# Swapping side chains on a nanobody against a firefly THAP4-like protein

The surface this nanobody covers has several parts: a helix near the target's N-terminus that displays glutamates beside hydrophobic residues, a patch of strands and loops with mixed charges, and a C-terminal tail containing a short helix. The target is a THAP4-like heme-binding beta-barrel domain-containing protein from fireflies (Lampyrinae).

Target sequence: MAELTAKQILEPLEWLIGKWKSITAKGHYPTIPSFNYREEMEFQFNSFQPILNYSAKTWNALDGKPMHYERGFLRINPATCNAAFMVSHNRGLVSLEVGTVGSNRLQLSSVCVASMPFVKQPNAVGISRSYVLCPETEKLKVVVCLATTNTPLTEHLNVEYQRDPTELSDKKCV

Starting nanobody: QVQLQESGGGLVQAGGSLRLSCAASGSISRGSKVGWYRQAPGKQREFVAISVGLLTKYAGSVKGRFTISRDNAKNTVYLQMNSLEPEDTAVYYCNVNKFSTDYWGQGTQVTVSA

Predicted structure:
């Protein structure tokens, strides 16, 4: 069997590649007041590696001030469609997550979560993520669930994205 | 690798319509950016239309007259050109960007006579 290229390995994730801009982004959790935010998210192909670069930035919806920043790497075993995702969060959380890729969907659950020292309690101990692209509307729905030392795995973030219109940059002469 | 072949060009009188097709040898996914560009004699290649997902963008000179669409099951991109003007005369090129790689067709000639 021939060796797969990075593109062939990542093909099951192609629907996720690009820049995404939130339409709605809501946070809630049993221990905090609900809030609204704005998010820009990107999954970027690195042309020589079978890994997607991940980033996400958020701003408070009310005052527009920056809130959170995540960076990570997403990979896939194309034979099984099992996925692995490593993420670091600027509030001092890191996670290793595993799951599966299906048609227009990605589901992930943490296998390891760690906190930097000096972070605010309670510490995160689990995370899950669900990405579902609606083929009819081309909108991406993401639900993030969080567990802490005080709270079982519970929905935390609920986001709907559209593709970022900046993806429509034209090309100059080749 | 994706190979692209345009068709549907030709000679048409001003005010007429043409539909260009671009057949791809590989799959076009929802994340692929597709587009049409054109080059008139002695001019630089210029943007006509691009699309990713349901988002579209058109050059000002063609907005309202041209429509980009795609049929991902057939691996085909279309450009419907209505109300053609002599200034639309050009070679039209199909473009697909997949995994940050641009693929281009060989082009199809569109000539609009007065």
């Amino acid at each position: 069997m021939a060796e797969l290229t990075a593109k062939q390995i990542l093909e099951p994730l192609e629907w996720l590649i690009g820049k995404w801009k939130s339409i709605t982004a809501k946070g809630h959790y049993p221990t905090i007041p609900s809030f609204n935010y704005r998010e820009e998210m990107e999954f970027q192909f690195n042309s020589f590696q079978p890994i997607l670069n991940y980033s996400a930035k958020t701003w408070n919806a009310l005052d527009g001030k920056p809130m959170h920043y995540e960076r990570g790497f997403l990979r896939i075993n194309p034979a099984t469609c099992n996925a692995a995702f490593m993420v670091s969060h600027n509030r001092g959380l890191v996670s290793l997550e595993v799951g599966t890729v299906g048609s227009n969907r990605l589901q992930l659950s943490s296998v390891c979560v760690a906190s930097m020292p000096f972070v605010k309690q309670p510490n995160a101990v689990g995370i899950s993520r669900s990405y579902v692209l609606c083929p009819e509307t081309e909108k991406l729905k993401v639900v993030v669930c969080l567990a802490t030392t005080n709270t079982p795995l519970t929905e935390h973030l609920n986001v709907e994205y559209q593709r970022d219109p900046t993806e429509l940059s034209d090309k100059k002469c080749v | 690798q994706v190979q692209l072949q345009e068709s549907g060009g030709g000679l048409v009188q001003a005010g007429g319509s043409l539909r260009l097709s671009c057949a791809a040898s590989g799959s076009i996914s929802r994340g692929s950016k597709v587009g049409w560009y054109r080059q008139a004699p002695g001019k630089q290649r210029e943007f006509v239309a691009i699309s990713v997902g349901l988002l579209t963008k058109y050059a000002g000179s063609v907005k309202g007259r041209f429509t980009i669409s795609r049929d991902n099951a057939k691996n085909t991109v279309y450009l419907q050109m209505n109300s053609l003007e002599p200034e639309d005369t050009a070679v039209y090129y199909c473009n697909v960007n997949k995994f940050s790689t641009d693929y281009w067709g060989q082009g199809t000639q569109v000539t609009v006579s007065a």

All structures and binding outcomes here are computed, not measured. Residues are numbered sequentially along each chain, with no antibody numbering scheme. Each variant is built on the baseline, the best design so far, and compared with it.

## 1. L54M/F99R

Were the binder to carry L54M/F99R, how would it fare against the target?

Prediction: Likely far worse than the baseline.

In the starting binder, L54 in CDR2 rests against target T137 and E138, while F99 in CDR3 nestles among target K7, L10, E14, I17 and F45. The variant cannot be placed on the target with confidence. Putting a charge into that partly hydrophobic patch is a plausible cause, but the two swaps cannot be separated.

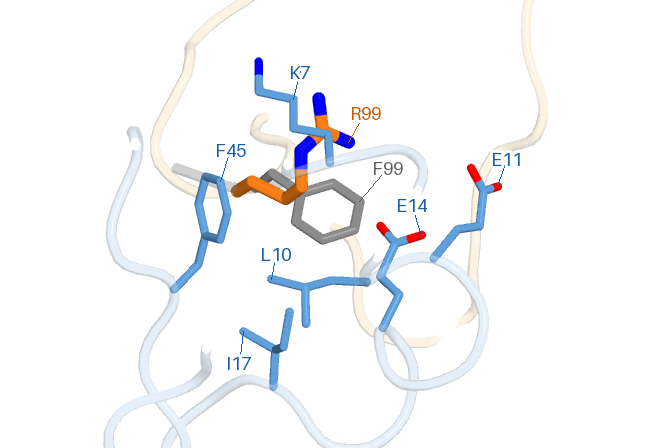
F99R, with the variant laid onto the earlier design's pose near target L10, I17 and F45; close-ups show the old side chain in gray, the new in orange and target residues in blue. The close-ups each come from a single predicted structure, whose polar contacts are dashed; the text follows the consensus of the predictions, so the two can differ.

## 2. G53R

Is the G53R variant a poorer binder than the baseline?

Prediction: Yes, a much poorer one.

Binder G53, in CDR2, only grazes target E138. Arginine could in principle pair with that glutamate, yet no reliable complex emerges. The site may lack room for a side chain, or the loop may need glycine's backbone freedom.

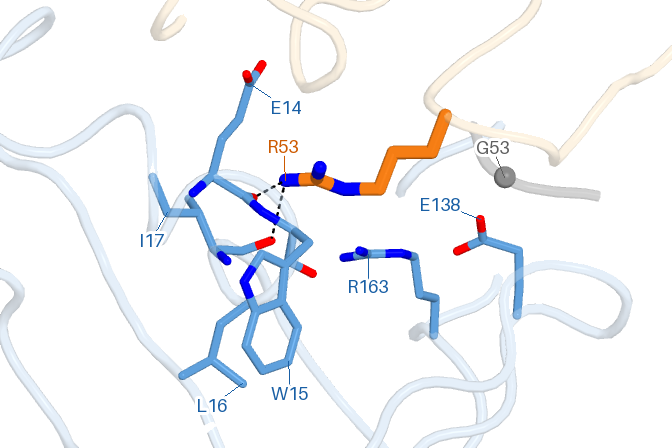
G53R with target E14, W15, E138 and R163.

## 3. S27H

Is S27H better, worse or the same for binding?

Prediction: About the same.

The binder's S27, in CDR1, hydrogen-bonds to target E11, whereas histidine merely brushes it. That bond seems dispensable.

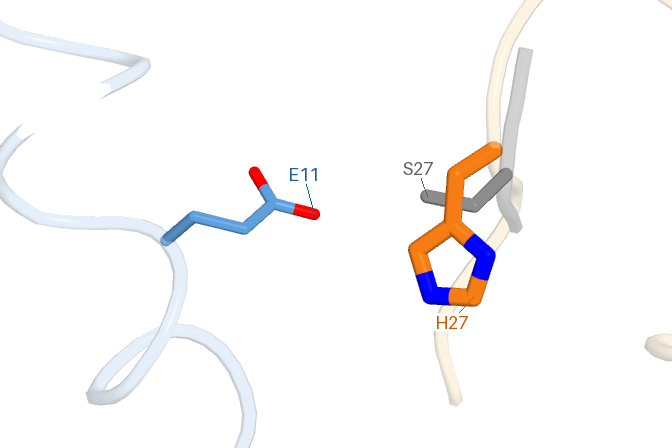
S27H beside target E11.

## 4. R30I/F99L

Does R30I/F99L make the binder stick better?

Prediction: No, binding stays roughly where it was.

In CDR1, binder R30 forms a salt bridge with target E138 and a hydrogen bond to the P135 backbone. Isoleucine trades these for nonpolar contact with target W15, L133, P135 and E138. Binder L99 keeps target K7, E14 and F45 and adds E11, but no longer reaches L10 or I17.

Elsewhere, the binder's L54 backbone gains a hydrogen bond to target E138, and binder K57 loses its salt bridge to target D170. Gains and losses may cancel, and neither swap is kept.

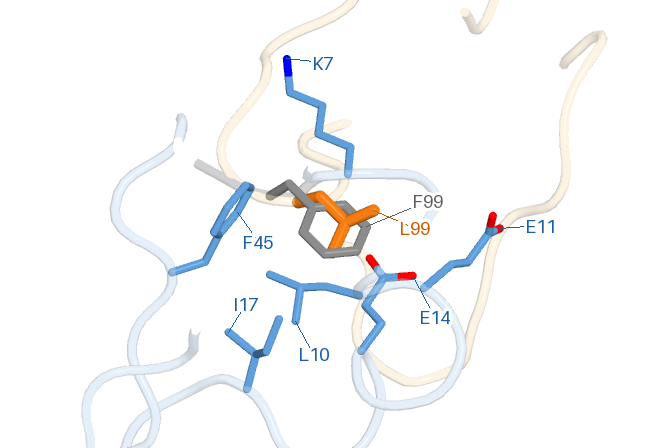
F99L among target K7, L10, E11, E14, I17 and F45.

## 5. V52L

What is the verdict on V52L: tighter, looser or the same?

Prediction: Tighter.

Binder V52, in CDR2, leans on target R163. The longer leucine keeps that contact and reaches E167 in the tail helix, probably using the hydrocarbon stems of these charged residues as a surface. Binder K33 also gains a salt bridge to E167. These gains appear to outweigh the loss of binder I50's contact with target S169 and of the K57 bridge to target D170. V52L joins the baseline.

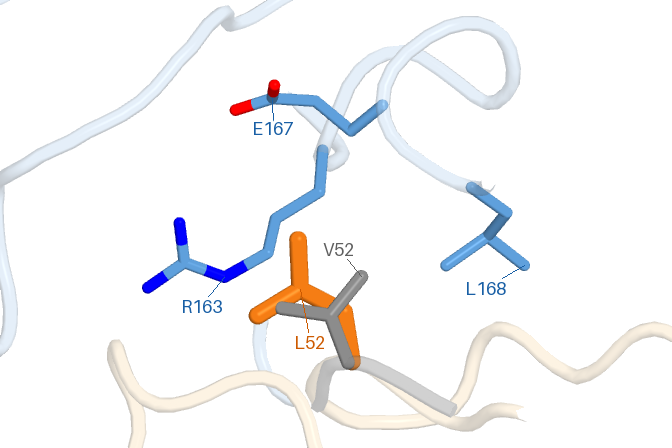
V52L with target R163, E167 and L168.

## 6. S100G

After S100G, does the binder hold the target more or less avidly?

Prediction: Apparently neither; binding looks unchanged.

Binder S100, in CDR3, skims target F45, and glycine makes no lasting contact. Nearby, binder K98 loses its close packing with target E14. The serine seems to contribute little.

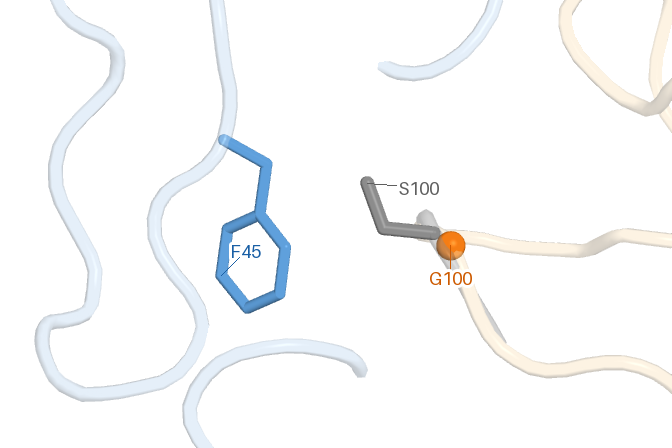
S100G near target F45.

## 7. N97W

How would a binder carrying N97W fare?

Prediction: Likely on par with the baseline.

Binder N97, in CDR3, makes only glancing contact with target K172, and tryptophan does no more with K171. Target E14 gains hydrogen bonds to the backbone of binder G31 and S32 but loses its salt bridge with binder K98. The large ring finds no substantial surface to cover.

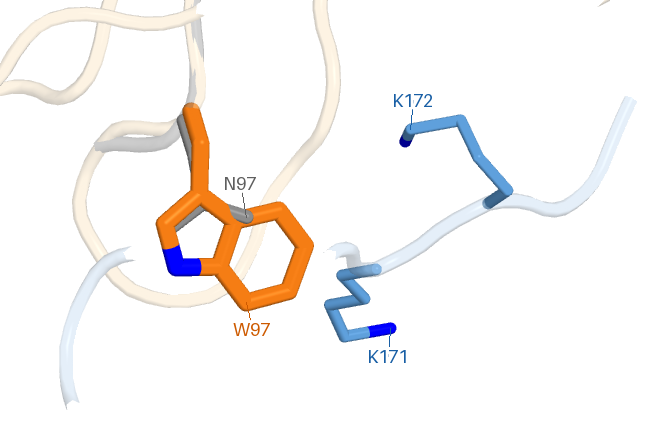
N97W near target K171 and K172.

## 8. G53N

Does G53N make for a poorer binder?

Prediction: Yes, far poorer.

Replacing the binder's glycine beside target E138 again leaves no trustworthy pose. Asparagine is smaller than arginine and uncharged, so charge alone cannot explain both results. Tight space or a special backbone shape would fit both.

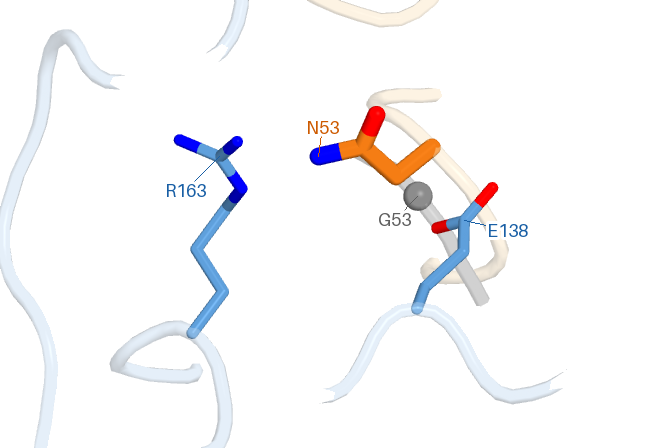
G53N with target E138 and R163.

## 9. S32G

For binding, is S32G better, worse or the same?

Prediction: Essentially the same.

Binder S32, in CDR1, hydrogen-bonds to target E14. Glycine does so through its backbone, and neighboring G31 joins in, while binder K98's bridge to E14 drops out. Backbone NH groups are good partners for a carboxylate and may make up for the missing hydroxyl.

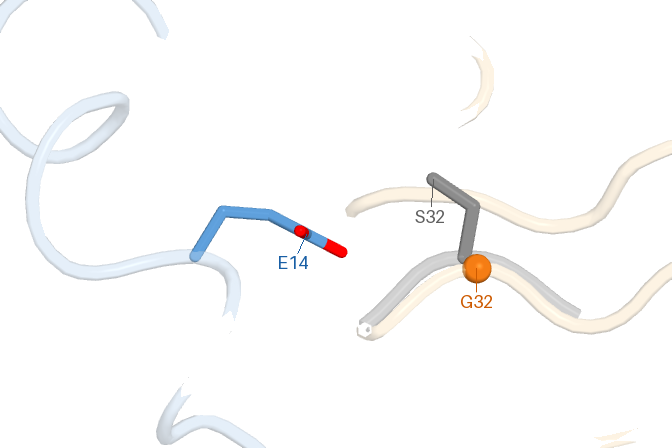
S32G beside target E14.

## 10. I50W

Does I50W help the binder stick?

Prediction: No, it makes binding much worse.

Binder I50, in CDR2, sits against target L168, a natural pairing of aliphatic side chains. With tryptophan, the binding pose becomes uncertain. The rigid ring is probably too bulky for the space beside the tail helix.

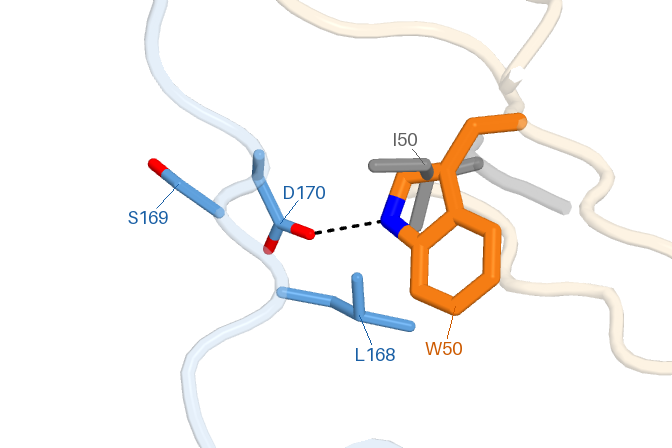
I50W with target L168, S169 and D170.

## 11. S29T

Tighter, looser or the same with S29T?

Prediction: About the same.

Binder S29, in CDR1, lies against target E14 and hydrogen-bonds to it. Threonine keeps the hydroxyl and both interactions. A new contact between binder framework residue Q44 and target V174 brings no evident benefit.

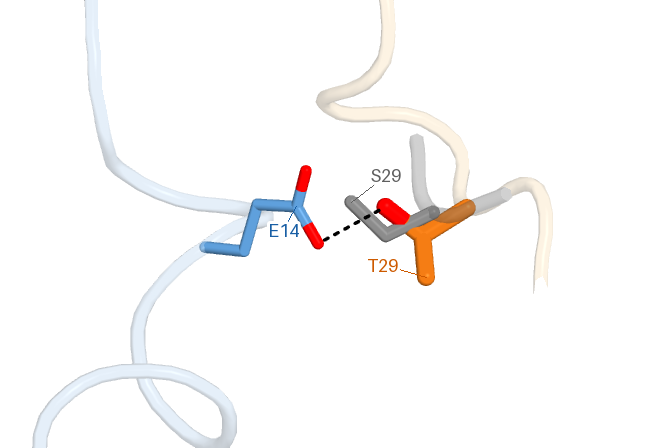
S29T beside target E14.

## 12. N97I

With N97I, does the binder hold on more or less avidly?

Prediction: More avidly, it seems.

Isoleucine gives up the asparagine's faint touch on target K172 and has no steady partner on the target. Binder F47 also loses contact with target D170, so the contacts do not explain the gain. A beta-branched residue might steady the base of CDR3 in a way tryptophan does not, but that is conjecture. N97I joins V52L in the baseline.

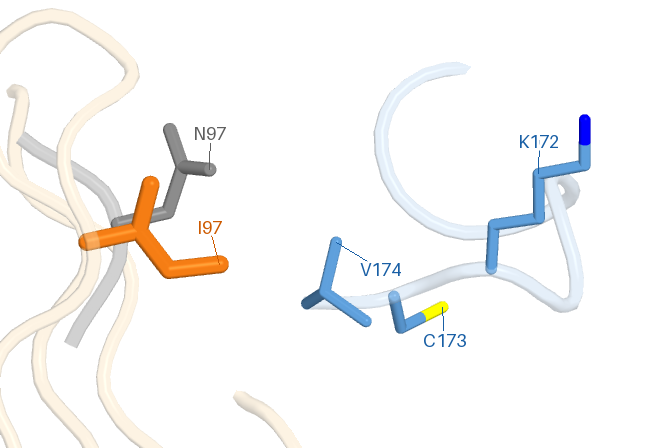
N97I near target K172, C173 and V174.

## 13. G31L

Were the binder to carry G31L, how would it do?

Prediction: Likely far worse than the baseline.

Binder G31, in CDR1, lies just within reach of target E14, W15 and R163. The leucine variant has no dependable placement on the target. Glycine's light contacts may reflect a close fit with no space for a large side chain.

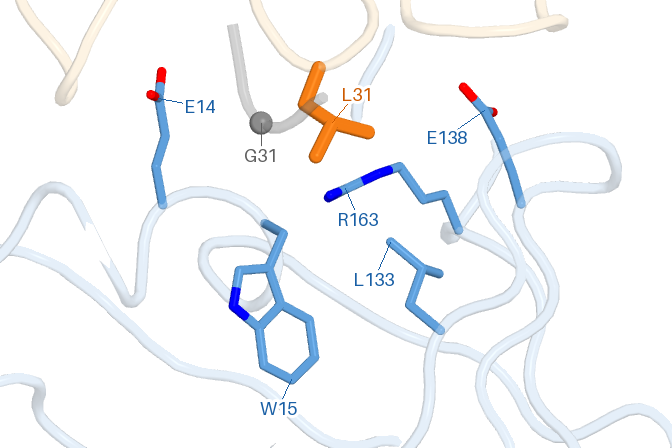
G31L among target E14, W15, L133, E138 and R163.

## 14. S29T

On the baseline that now includes I97, is the S29T variant a poorer binder?

Prediction: No, an equivalent one.

Threonine again preserves the serine's hydrogen bond and close contact with target E14. The extra methyl group seems neutral in both backgrounds.

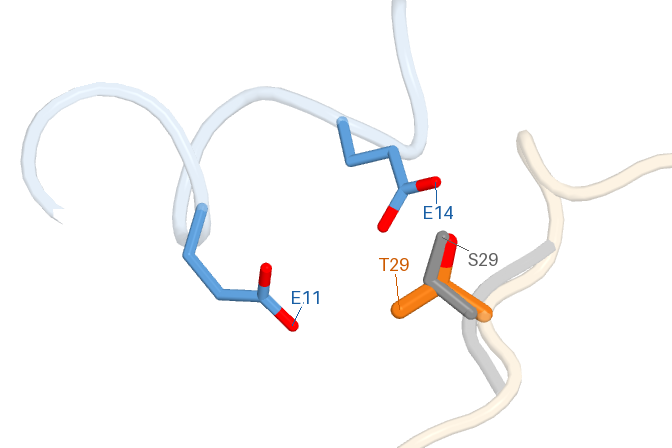
S29T with target E11 and E14.

## 15. L54T/S100G

Is L54T/S100G better, worse or the same for binding?

Prediction: Better.

Binder L54 contacts target T137 and E138, while the smaller threonine keeps only E138. G100 again gives up the light touch on target F45, and binder Y37 gains contact with target V174.

A small polar residue may suit this acidic spot better than leucine. S100G alone was neutral on an earlier baseline, which hints at L54T, but that swap is never tried alone, so credit stays with the pair. Both are kept.

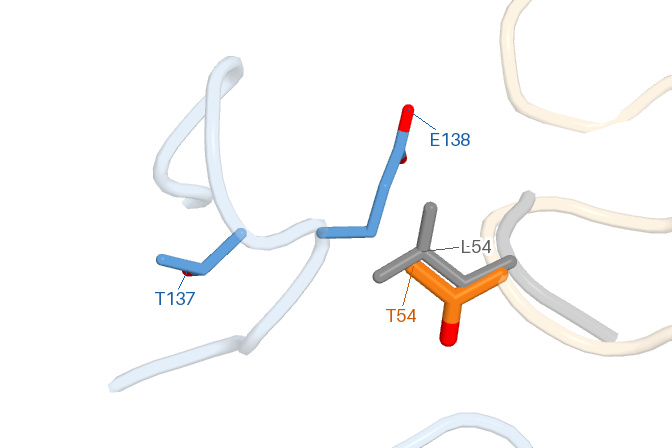
L54T beside target T137 and E138.

## What this target wants

The best design carries V52L/L54T/N97I/S100G. It is predicted to bind far better than the starting nanobody, with a confidently modelled interface.

Final nanobody: QVQLQESGGGLVQAGGSLRLSCAASGSISRGSKVGWYRQAPGKQREFVAISLGTLTKYAGSVKGRFTISRDNAKNTVYLQMNSLEPEDTAVYYCNVIKFGTDYWGQGTQVTVSA

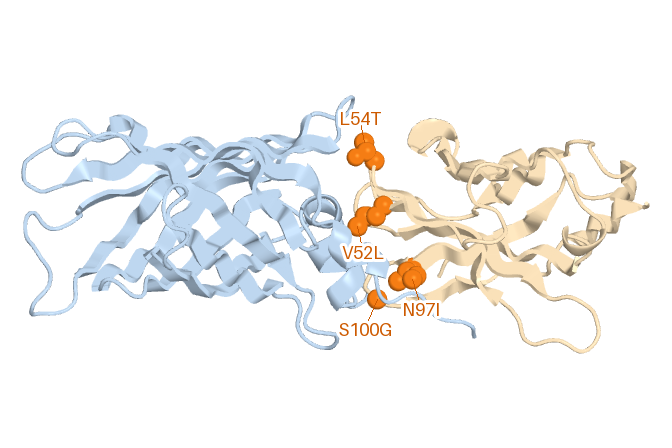
The whole final complex, with the target in pale blue, the binder in pale orange and side chains that differ from the start as orange spheres.

At the target's N-terminal helix, the predictions favor a hydrophobic residue at binder position 99, where phenylalanine covers target L10, I17 and F45. Around it, binder K98 pairs with target E11 and E14, while small residues at 29 and 32 hydrogen-bond to E14.

Across target R163, E167 and L168, they favor medium-sized aliphatic side chains at binder positions 50, 52 and 55, especially leucine over valine at 52, with K33 bridging to E167. Binder R30 pairs with target E138, though isoleucine is tolerated there alongside F99L. Framework residues Y37, R45, F47 and W104 meet the end of the target's tail.

The predictions also favor isoleucine at binder position 97, for unclear reasons, and T54 together with G100. They argue against replacing the glycines at 31 and 53, against tryptophan at 50, and against the L54M/F99R pair.